Mutating a minibinder against a gammaproteobacterial conjugal transfer protein

Target, a conjugal transfer protein from Gammaproteobacteria: MKRKLALIAVTAILSIQPAHAKDACKTVLCMAGMVQGAGVVSGCSGAVGDYFSIIKFKNGKFSPSRTASARGSFLNSCPSHSGWASTINSQYGRMRSFGF

Starting binder: SMEELLAEIFANIYIKGRKKGKTFEEIISKLRNILKSIEDIDKEKFIKSVKKLSSKINYQIYEDILKIIKRIKQ

In silico complex, binder last:
């Protein structure tokens, strides 16, 4: 049981381990484009889907606040672009699904 | 690649903005906002990606996007 090596190592930096997961920086780019009016460009459908596939429940019911939190944490894992997370989430973070 | 995605995003914002009557400066503001969030983009690869789009969009739109990129770099 170690303390955080801070390094780490784990550091996200390298941690591409969660990289088998969704690509946070690609998702930030694609969602920022949506906020700015680009729509879902052809290379963005997977990344947009990854954002909306993050869904949280409380007591068996969809939780908009927990969902927005989880989506924000995902976007903030992109180290260079955390400022977009709040803007993206204010528009999309509490939605159960995309498709107005 | 991120550069190719950014190029497609730029083109879509420009084309849709012009269809909606937005001014050149309004479109530049939107594109600059996106660039602020993406500091890791290889600008030469991005410009090459915009050039690849020239076969899919008319030449004047391509030239306008290049002018926008130059102004943002200032």
């Amino acid at each position: 049981m170690k303390r955080k090596l801070a390094l780490i190592a784990v550091t996200a930096i390298l941690s591409i381990q969660p990289a088998h997961a969704k690509d946070a920086c690609k998702t930030v780019l694609c969602m920022a484009g949506m906020v700015q009016g680009a729509g879902v460009v052809s290379g963005c459908s997977g990344a947009v889907g990854d954002y909306f596939s993050i869904i949280k429940f409380k007591n068996g019911k969809f939780s908009p606040s927990r969902t927005a939190s989880a989506r924000g944490s995902f976007l903030n894992s992109c180290p260079s672009h955390s400022g977009w997370a709040s803007t993206i989430n204010s528009q999309y973070g509490r939605m159960r699904s995309f498709g107005f | 690649s991120m550069e190719e995605l950014l190029a497609e995003i730029f083109a879509n914002i420009y084309i849709k903005g012009r269809k909606k009557g937005k001014t050149f400066e309004e479109i530049i503001s939107k594109l600059r906002n996106i660039l602020k969030s993406i500091e890791d983009i290889d600008k030469e690869k991005f410009i090459k990606s915009v050039k690849k789009l020239s076969s899919k969009i008319n030449y004047q739109i391509y030239e306008d996007i290049l002018k926008i990129i130059k102004r943002i770099k200032q």

All structures were predicted and each variant's effect was inferred from how its modelled interface scored, so nothing here was measured.

1. The first variant combined S37G and E39K. Binder S37, on helix 2, had hydrogen-bonded to and rested against target W84, while loop residue E39 had no steady partner. The modelled interface was essentially unchanged, and the starting binder remained the current lead. G37 grazed target S80, H81 and S82, and K39 brushed S80, suggesting that the serine's hydrogen bond was dispensable.

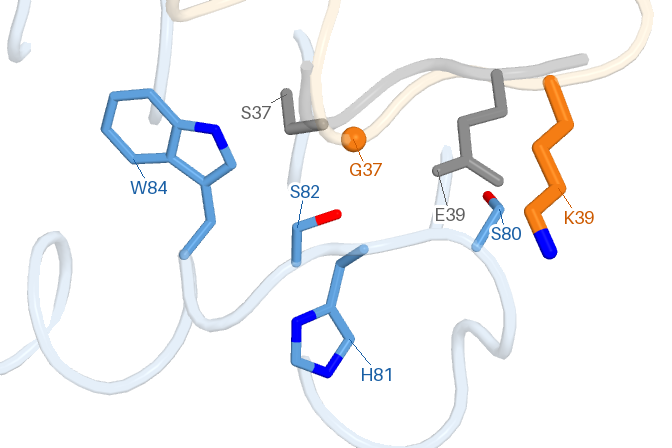
S37G and E39K near target S80, H81, S82 and W84, with old side chains gray, new ones orange and target residues blue. Throughout, dashed lines are the polar contacts of just the one model drawn; the text follows the consensus of the predictions, so the two can differ.

2. L5Q, E8S and E39H came next. On binder helix 1, L5 had nestled among target K26, L29, C30, G43 and C44, and E8 had hydrogen-bonded to target S42; E39 was unengaged. Predicted affinity decreased sharply. The binder could not be placed reliably, possibly because polar glutamine suited the leucine's largely nonpolar site poorly.

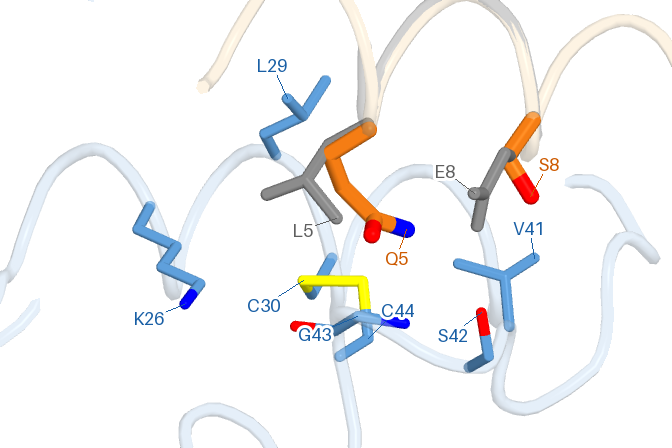
L5Q and E8S, overlaid on the earlier pose, near target L29, C30, S42 and C44.

3. This variant carried L5F, I9Q and N33I. Binder L5 and I9 had shared target L29, with I9 also reaching V41, while N33 had skimmed target Q36 and W84. The combination was computed to be highly unfavorable. No dependable pose emerged; crowding by the ring or loss of the hydrophobic isoleucine could have been responsible.

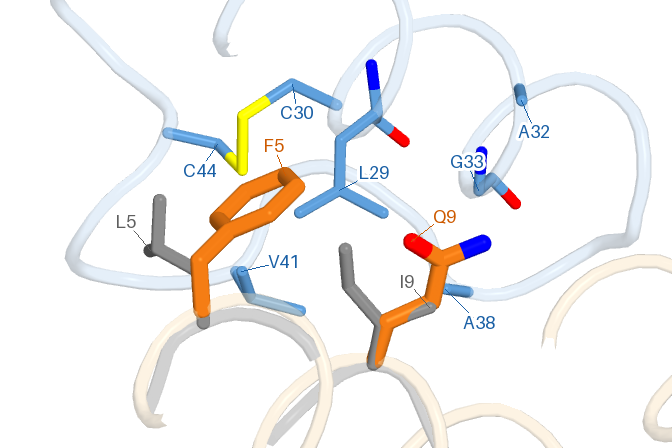
L5F and I9Q, overlaid on the earlier pose, near target L29, C30 and V41.

4. M2F was tested with N33Y and S37V. Binder M2 had lain against target C25, K26 and L29, while N33 had brushed target W84 and S37 had hydrogen-bonded to it. The modelled interaction got weaker. The pose was uncertain, leaving it unclear which of the three bulkier side chains mattered.

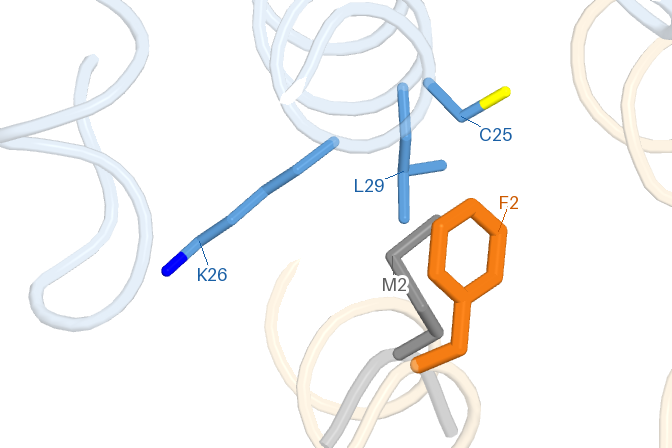
M2F beside target C25, K26 and L29.

5. M2F was then paired with E8I, replacing the methionine at target C25, K26 and L29 and the glutamate bonded to target S42. The variant was inferior by the score. F2 kept only L29, and I8 met target V41 without the hydrogen bond. A rigid ring may have followed this surface less well than flexible methionine, though either loss could have counted.

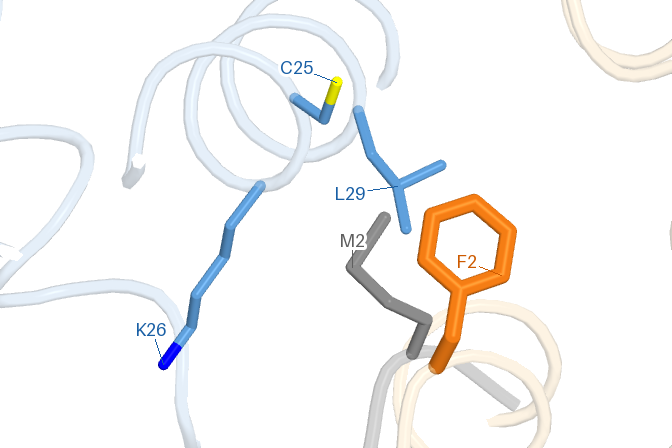
M2F with target C25, K26 and L29.

6. M2W and L5D changed two binder residues that had both touched target K26 and L29. The modelled interface deteriorated severely. No trustworthy arrangement was found. Burying a charged aspartate in the leucine's site was probably costly, and the large tryptophan may have added strain.

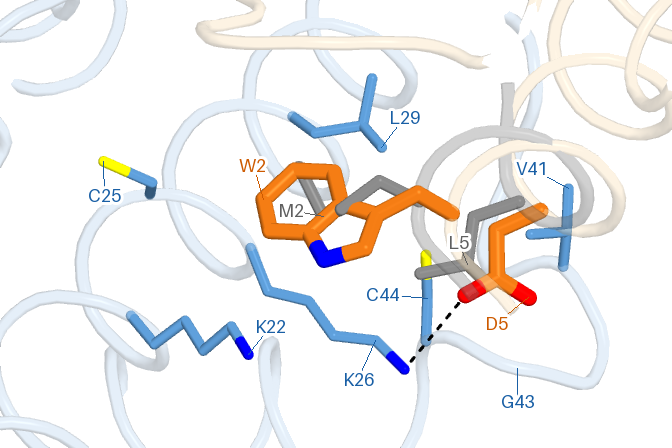
M2W and L5D near target C25, K26, L29 and C44.

7. K30E, I34T and S37T all fell on helix 2, where K30 and I34 had leaned on target Q36 and S37 had bonded to target W84. Predicted affinity decreased. E30 and T34 made only glancing contact with Q36, and T37 stayed against W84 without a hydrogen bond. Shorter side chains at 30 and 34 likely loosened the fit around Q36.

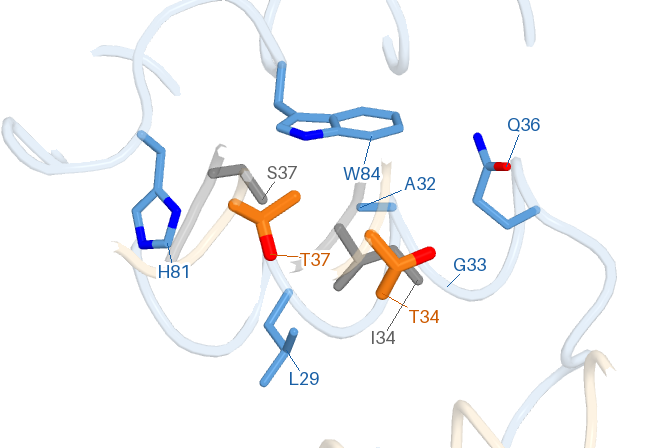
I34T and S37T near target A32, Q36 and W84.

8. I13P was combined with K36G. Binder I13 had contacted target Q36 and A38, whereas binder K36 had no lasting contact. The pair was far inferior by the score. The binder found no convincing position, plausibly because proline disrupted helix 1, which lost a backbone hydrogen-bond donor, while glycine loosened helix 2.

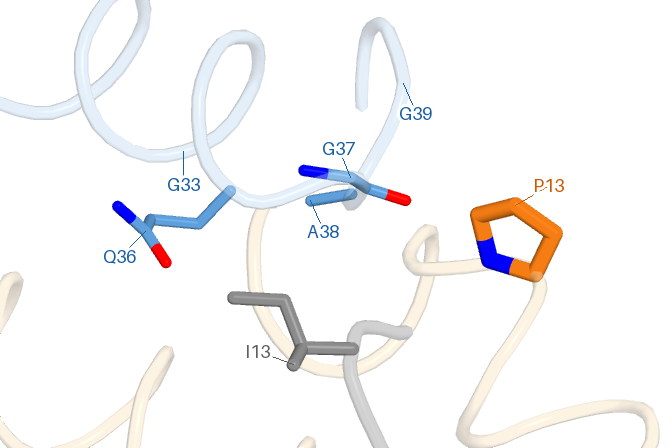
I13P, overlaid on the earlier pose, near target Q36, G37 and A38.

9. E8F, K16E and K30E replaced three charged binder residues. E8 had hydrogen-bonded to target S42, K16 to the backbone of target A38, and K30 had rested on target Q36. The modelled interaction became much weaker, with no reliable pose. Glutamate cannot donate a hydrogen bond as lysine does, and phenylalanine lacks a polar group, so both links were probably lost.

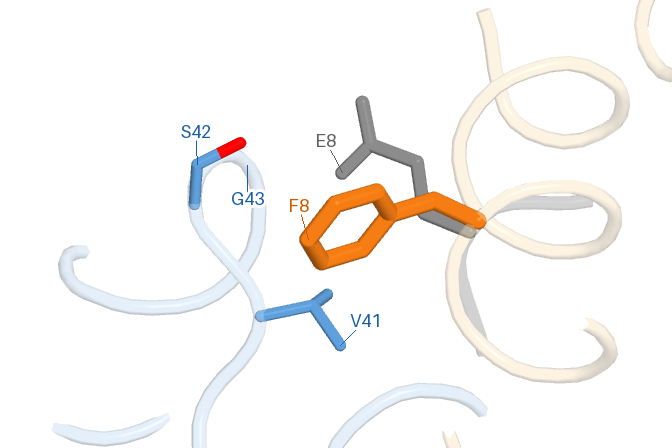
E8F, overlaid on the earlier pose, beside target V41, S42 and G43.

10. The next mutations were L6I, N12H and E39R. Binder L6 had touched target L29, N12 had sat against target A38 and V41, and E39 had no regular partner. They were computed to be strongly unfavorable. Placement was too uncertain to show contacts, but altered branching at 6 or a ring at 12 may have disturbed the seating of helix 1.

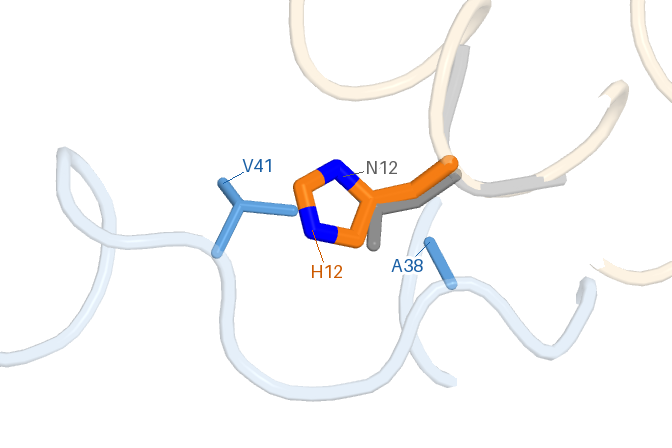
N12H beside target A38 and V41.

11. I9P and K36E altered the isoleucine spanning target L29 and V41 and a lysine without steady contacts. Predicted affinity fell steeply. No clear binding mode remained, and a proline in the middle of helix 1 seemed the likelier cause.

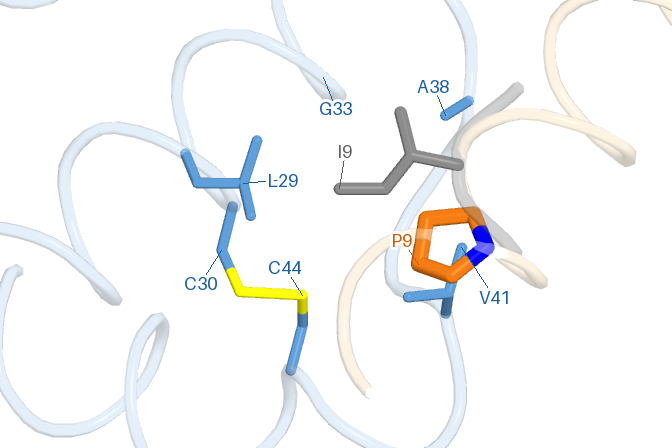
I9P, overlaid on the earlier pose, near target L29, G33 and V41.

12. L5P was joined by I9V. Binder L5 had filled the site around target C30 and C44, and I9 had bridged target L29 and V41. The modelled interface deteriorated, and the pose was doubtful. Proline probably sacrificed the leucine's packing, though the contacts did not explain why this setback was milder than those of earlier L5 variants.

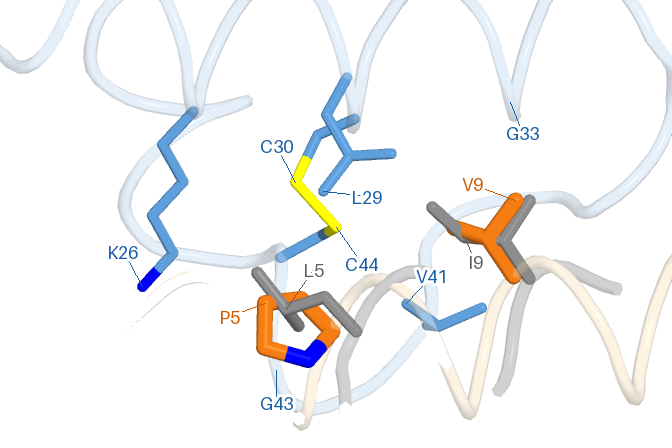
L5P and I9V near target L29, C30, V41 and C44.

13. I9V was also tried with I28Y and S37A. Binder I9 had met target L29 and V41, I28 on helix 2 had no steady target contact, and S37 had bonded to target W84. Predicted affinity increased, and this variant became the current lead. V9 retained both partners, Y28 stayed unengaged, and A37 lay against W84 while its backbone hydrogen-bonded to target S82. Small, helix-favoring alanine may have helped the backbone approach that loop, but no single mutation could be credited.

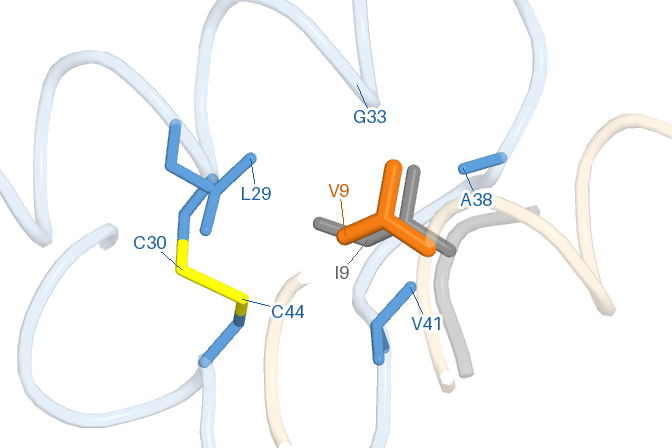
I9V near target L29, G33 and V41.

14. L5T, V9F and N12I were made in the new lead. Binder L5 had occupied the site around target C30 and C44, V9 had touched target L29 and V41, and N12 target A38 and V41. The result was greatly inferior by the score. No credible pose was obtained; threonine may have underfilled one site while phenylalanine overfilled its neighbor.

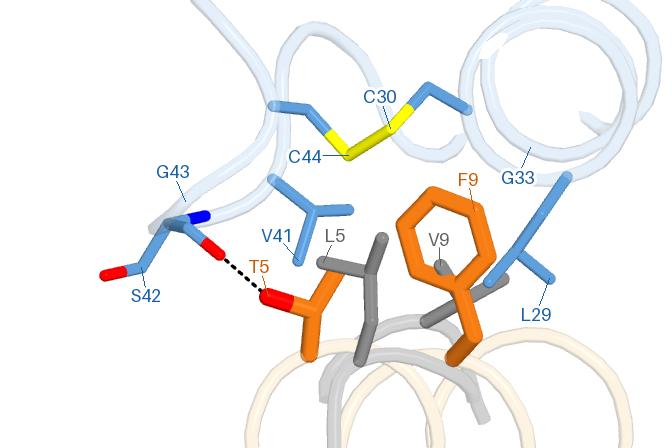
L5T and V9F near target L29, C30, V41 and C44.

15. K30S and I34R changed two helix 2 residues that had contacted target Q36, with I34 also reaching target W84. The modelled interaction weakened greatly. The binder's position was unresolved. Serine was perhaps too short to reach Q36, and arginine put a long, charged group where a compact hydrophobe had fitted.

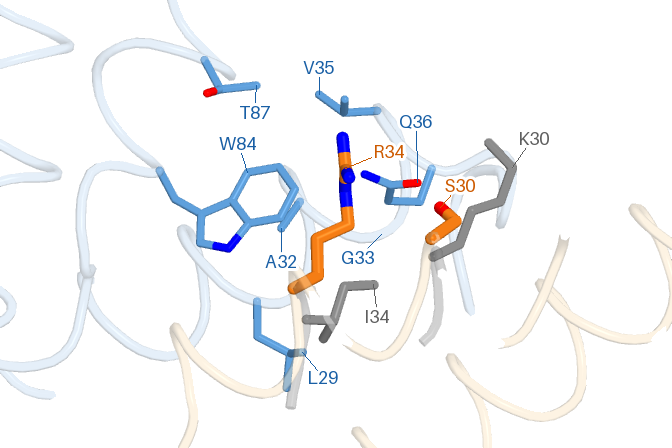
K30S and I34R, overlaid on the earlier pose, near target A32, Q36 and W84.

16. L6I, V9N and N12M followed. Binder L6 and V9 had shared target L29, while V9 and N12 had shared target V41. The set was computed to be very unfavorable and gave no settled pose. As with glutamine earlier, a polar amide at 9 may have suited these nonpolar partners poorly, although L6I had also appeared in another large setback.

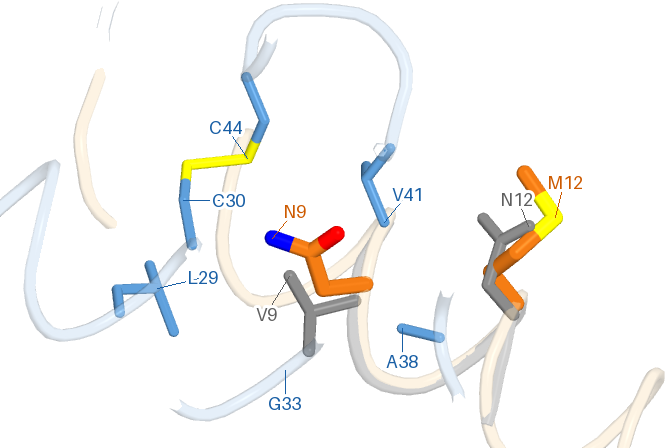
V9N and N12M, overlaid on the earlier pose, near target L29, A38 and V41.

17. G17Q on helix 1 was paired with I47L on helix 3; neither old residue had steadily contacted the target. The modelled interface improved, and both mutations entered the current lead. Q17 only grazed target Q36 and G37, L47 remained unengaged, and the backbone of binder K36 gained a hydrogen bond to target S82. The new side chains' contacts explained little, but replacing glycine may have steadied helix 1, or leucine may have adjusted the binder's internal packing.

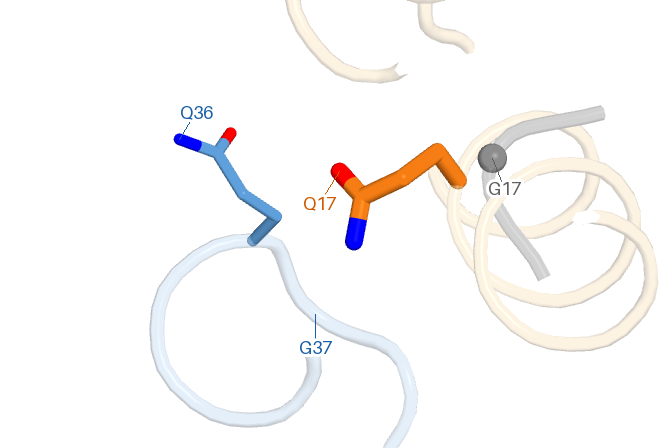
G17Q beside target Q36 and G37.

18. M2L, Q17T and I34K were introduced together. Binder M2 had covered target C25, K26 and L29, Q17 had skimmed target Q36 and G37, and I34 had pressed against target A32 and Q36. Predicted affinity decreased markedly. No reliable complex was modelled. A charge at 34 was again a plausible cause, though the other two mutations could have contributed.

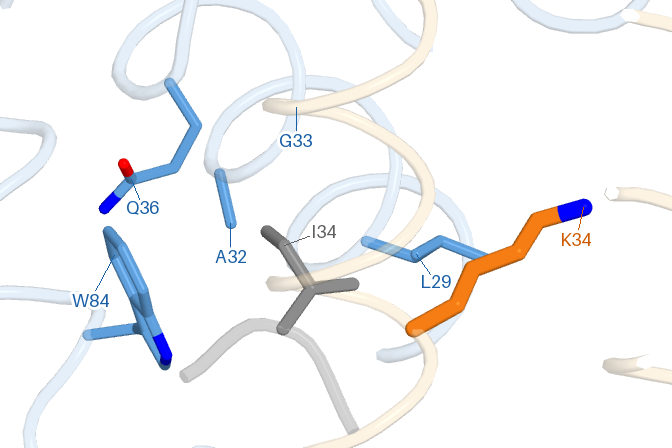
I34K, overlaid on the earlier pose, near target A32, Q36 and W84.

The best design overall was variant 17, carrying I9V, G17Q, I28Y, S37A and I47L. It was far superior to the start by the score, and its interface was predicted with moderate confidence.

Final binder: SMEELLAEVFANIYIKQRKKGKTFEEIYSKLRNILKAIEDIDKEKFLKSVKKLSSKINYQIYEDILKIIKRIKQ

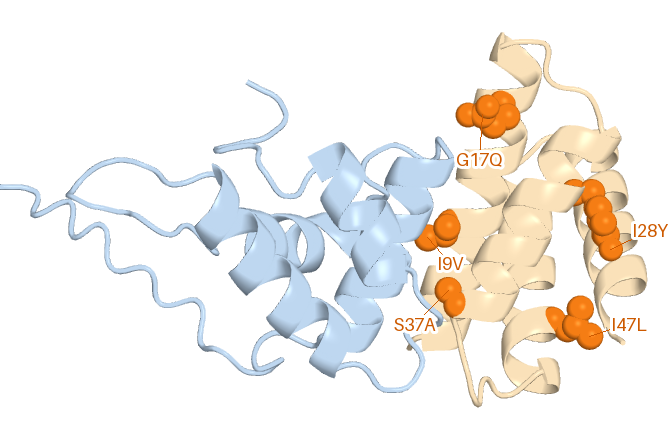
The final complex, with the target pale blue, the binder pale orange and side chains differing from the start as orange spheres.

The predictions favored a hydrophobic face on binder helix 1, gathered around target L29: flexible methionine at 2, leucines at 5 and 6, and valine or isoleucine at 9. Binder L5 reached furthest across the target, and every variant that replaced it lost ground. Along the same helix, E8, N12, I13 and K16 lined the target stretch from Q36 to V41, with the lysine hydrogen-bonding to the A38 backbone. On helix 2, the favored designs kept a long lysine at 30 and hydrophobic isoleucine at 34 against target Q36, and a small residue at 37 beside target W84. In the final model, the backbones of binder N33 and K36 hydrogen-bonded to target W84 and S82, respectively, while loop residues I38 and E39 met target L29 and S80.

The predictions disfavored variants with polar residues at binder positions 5, 9 or 34, aromatic rings at 2, 5 or 9, glutamate at 16 or 30, or proline in helix 1. Because every variant carried several mutations, these preferences were inferred from combinations and remained tentative for any single position.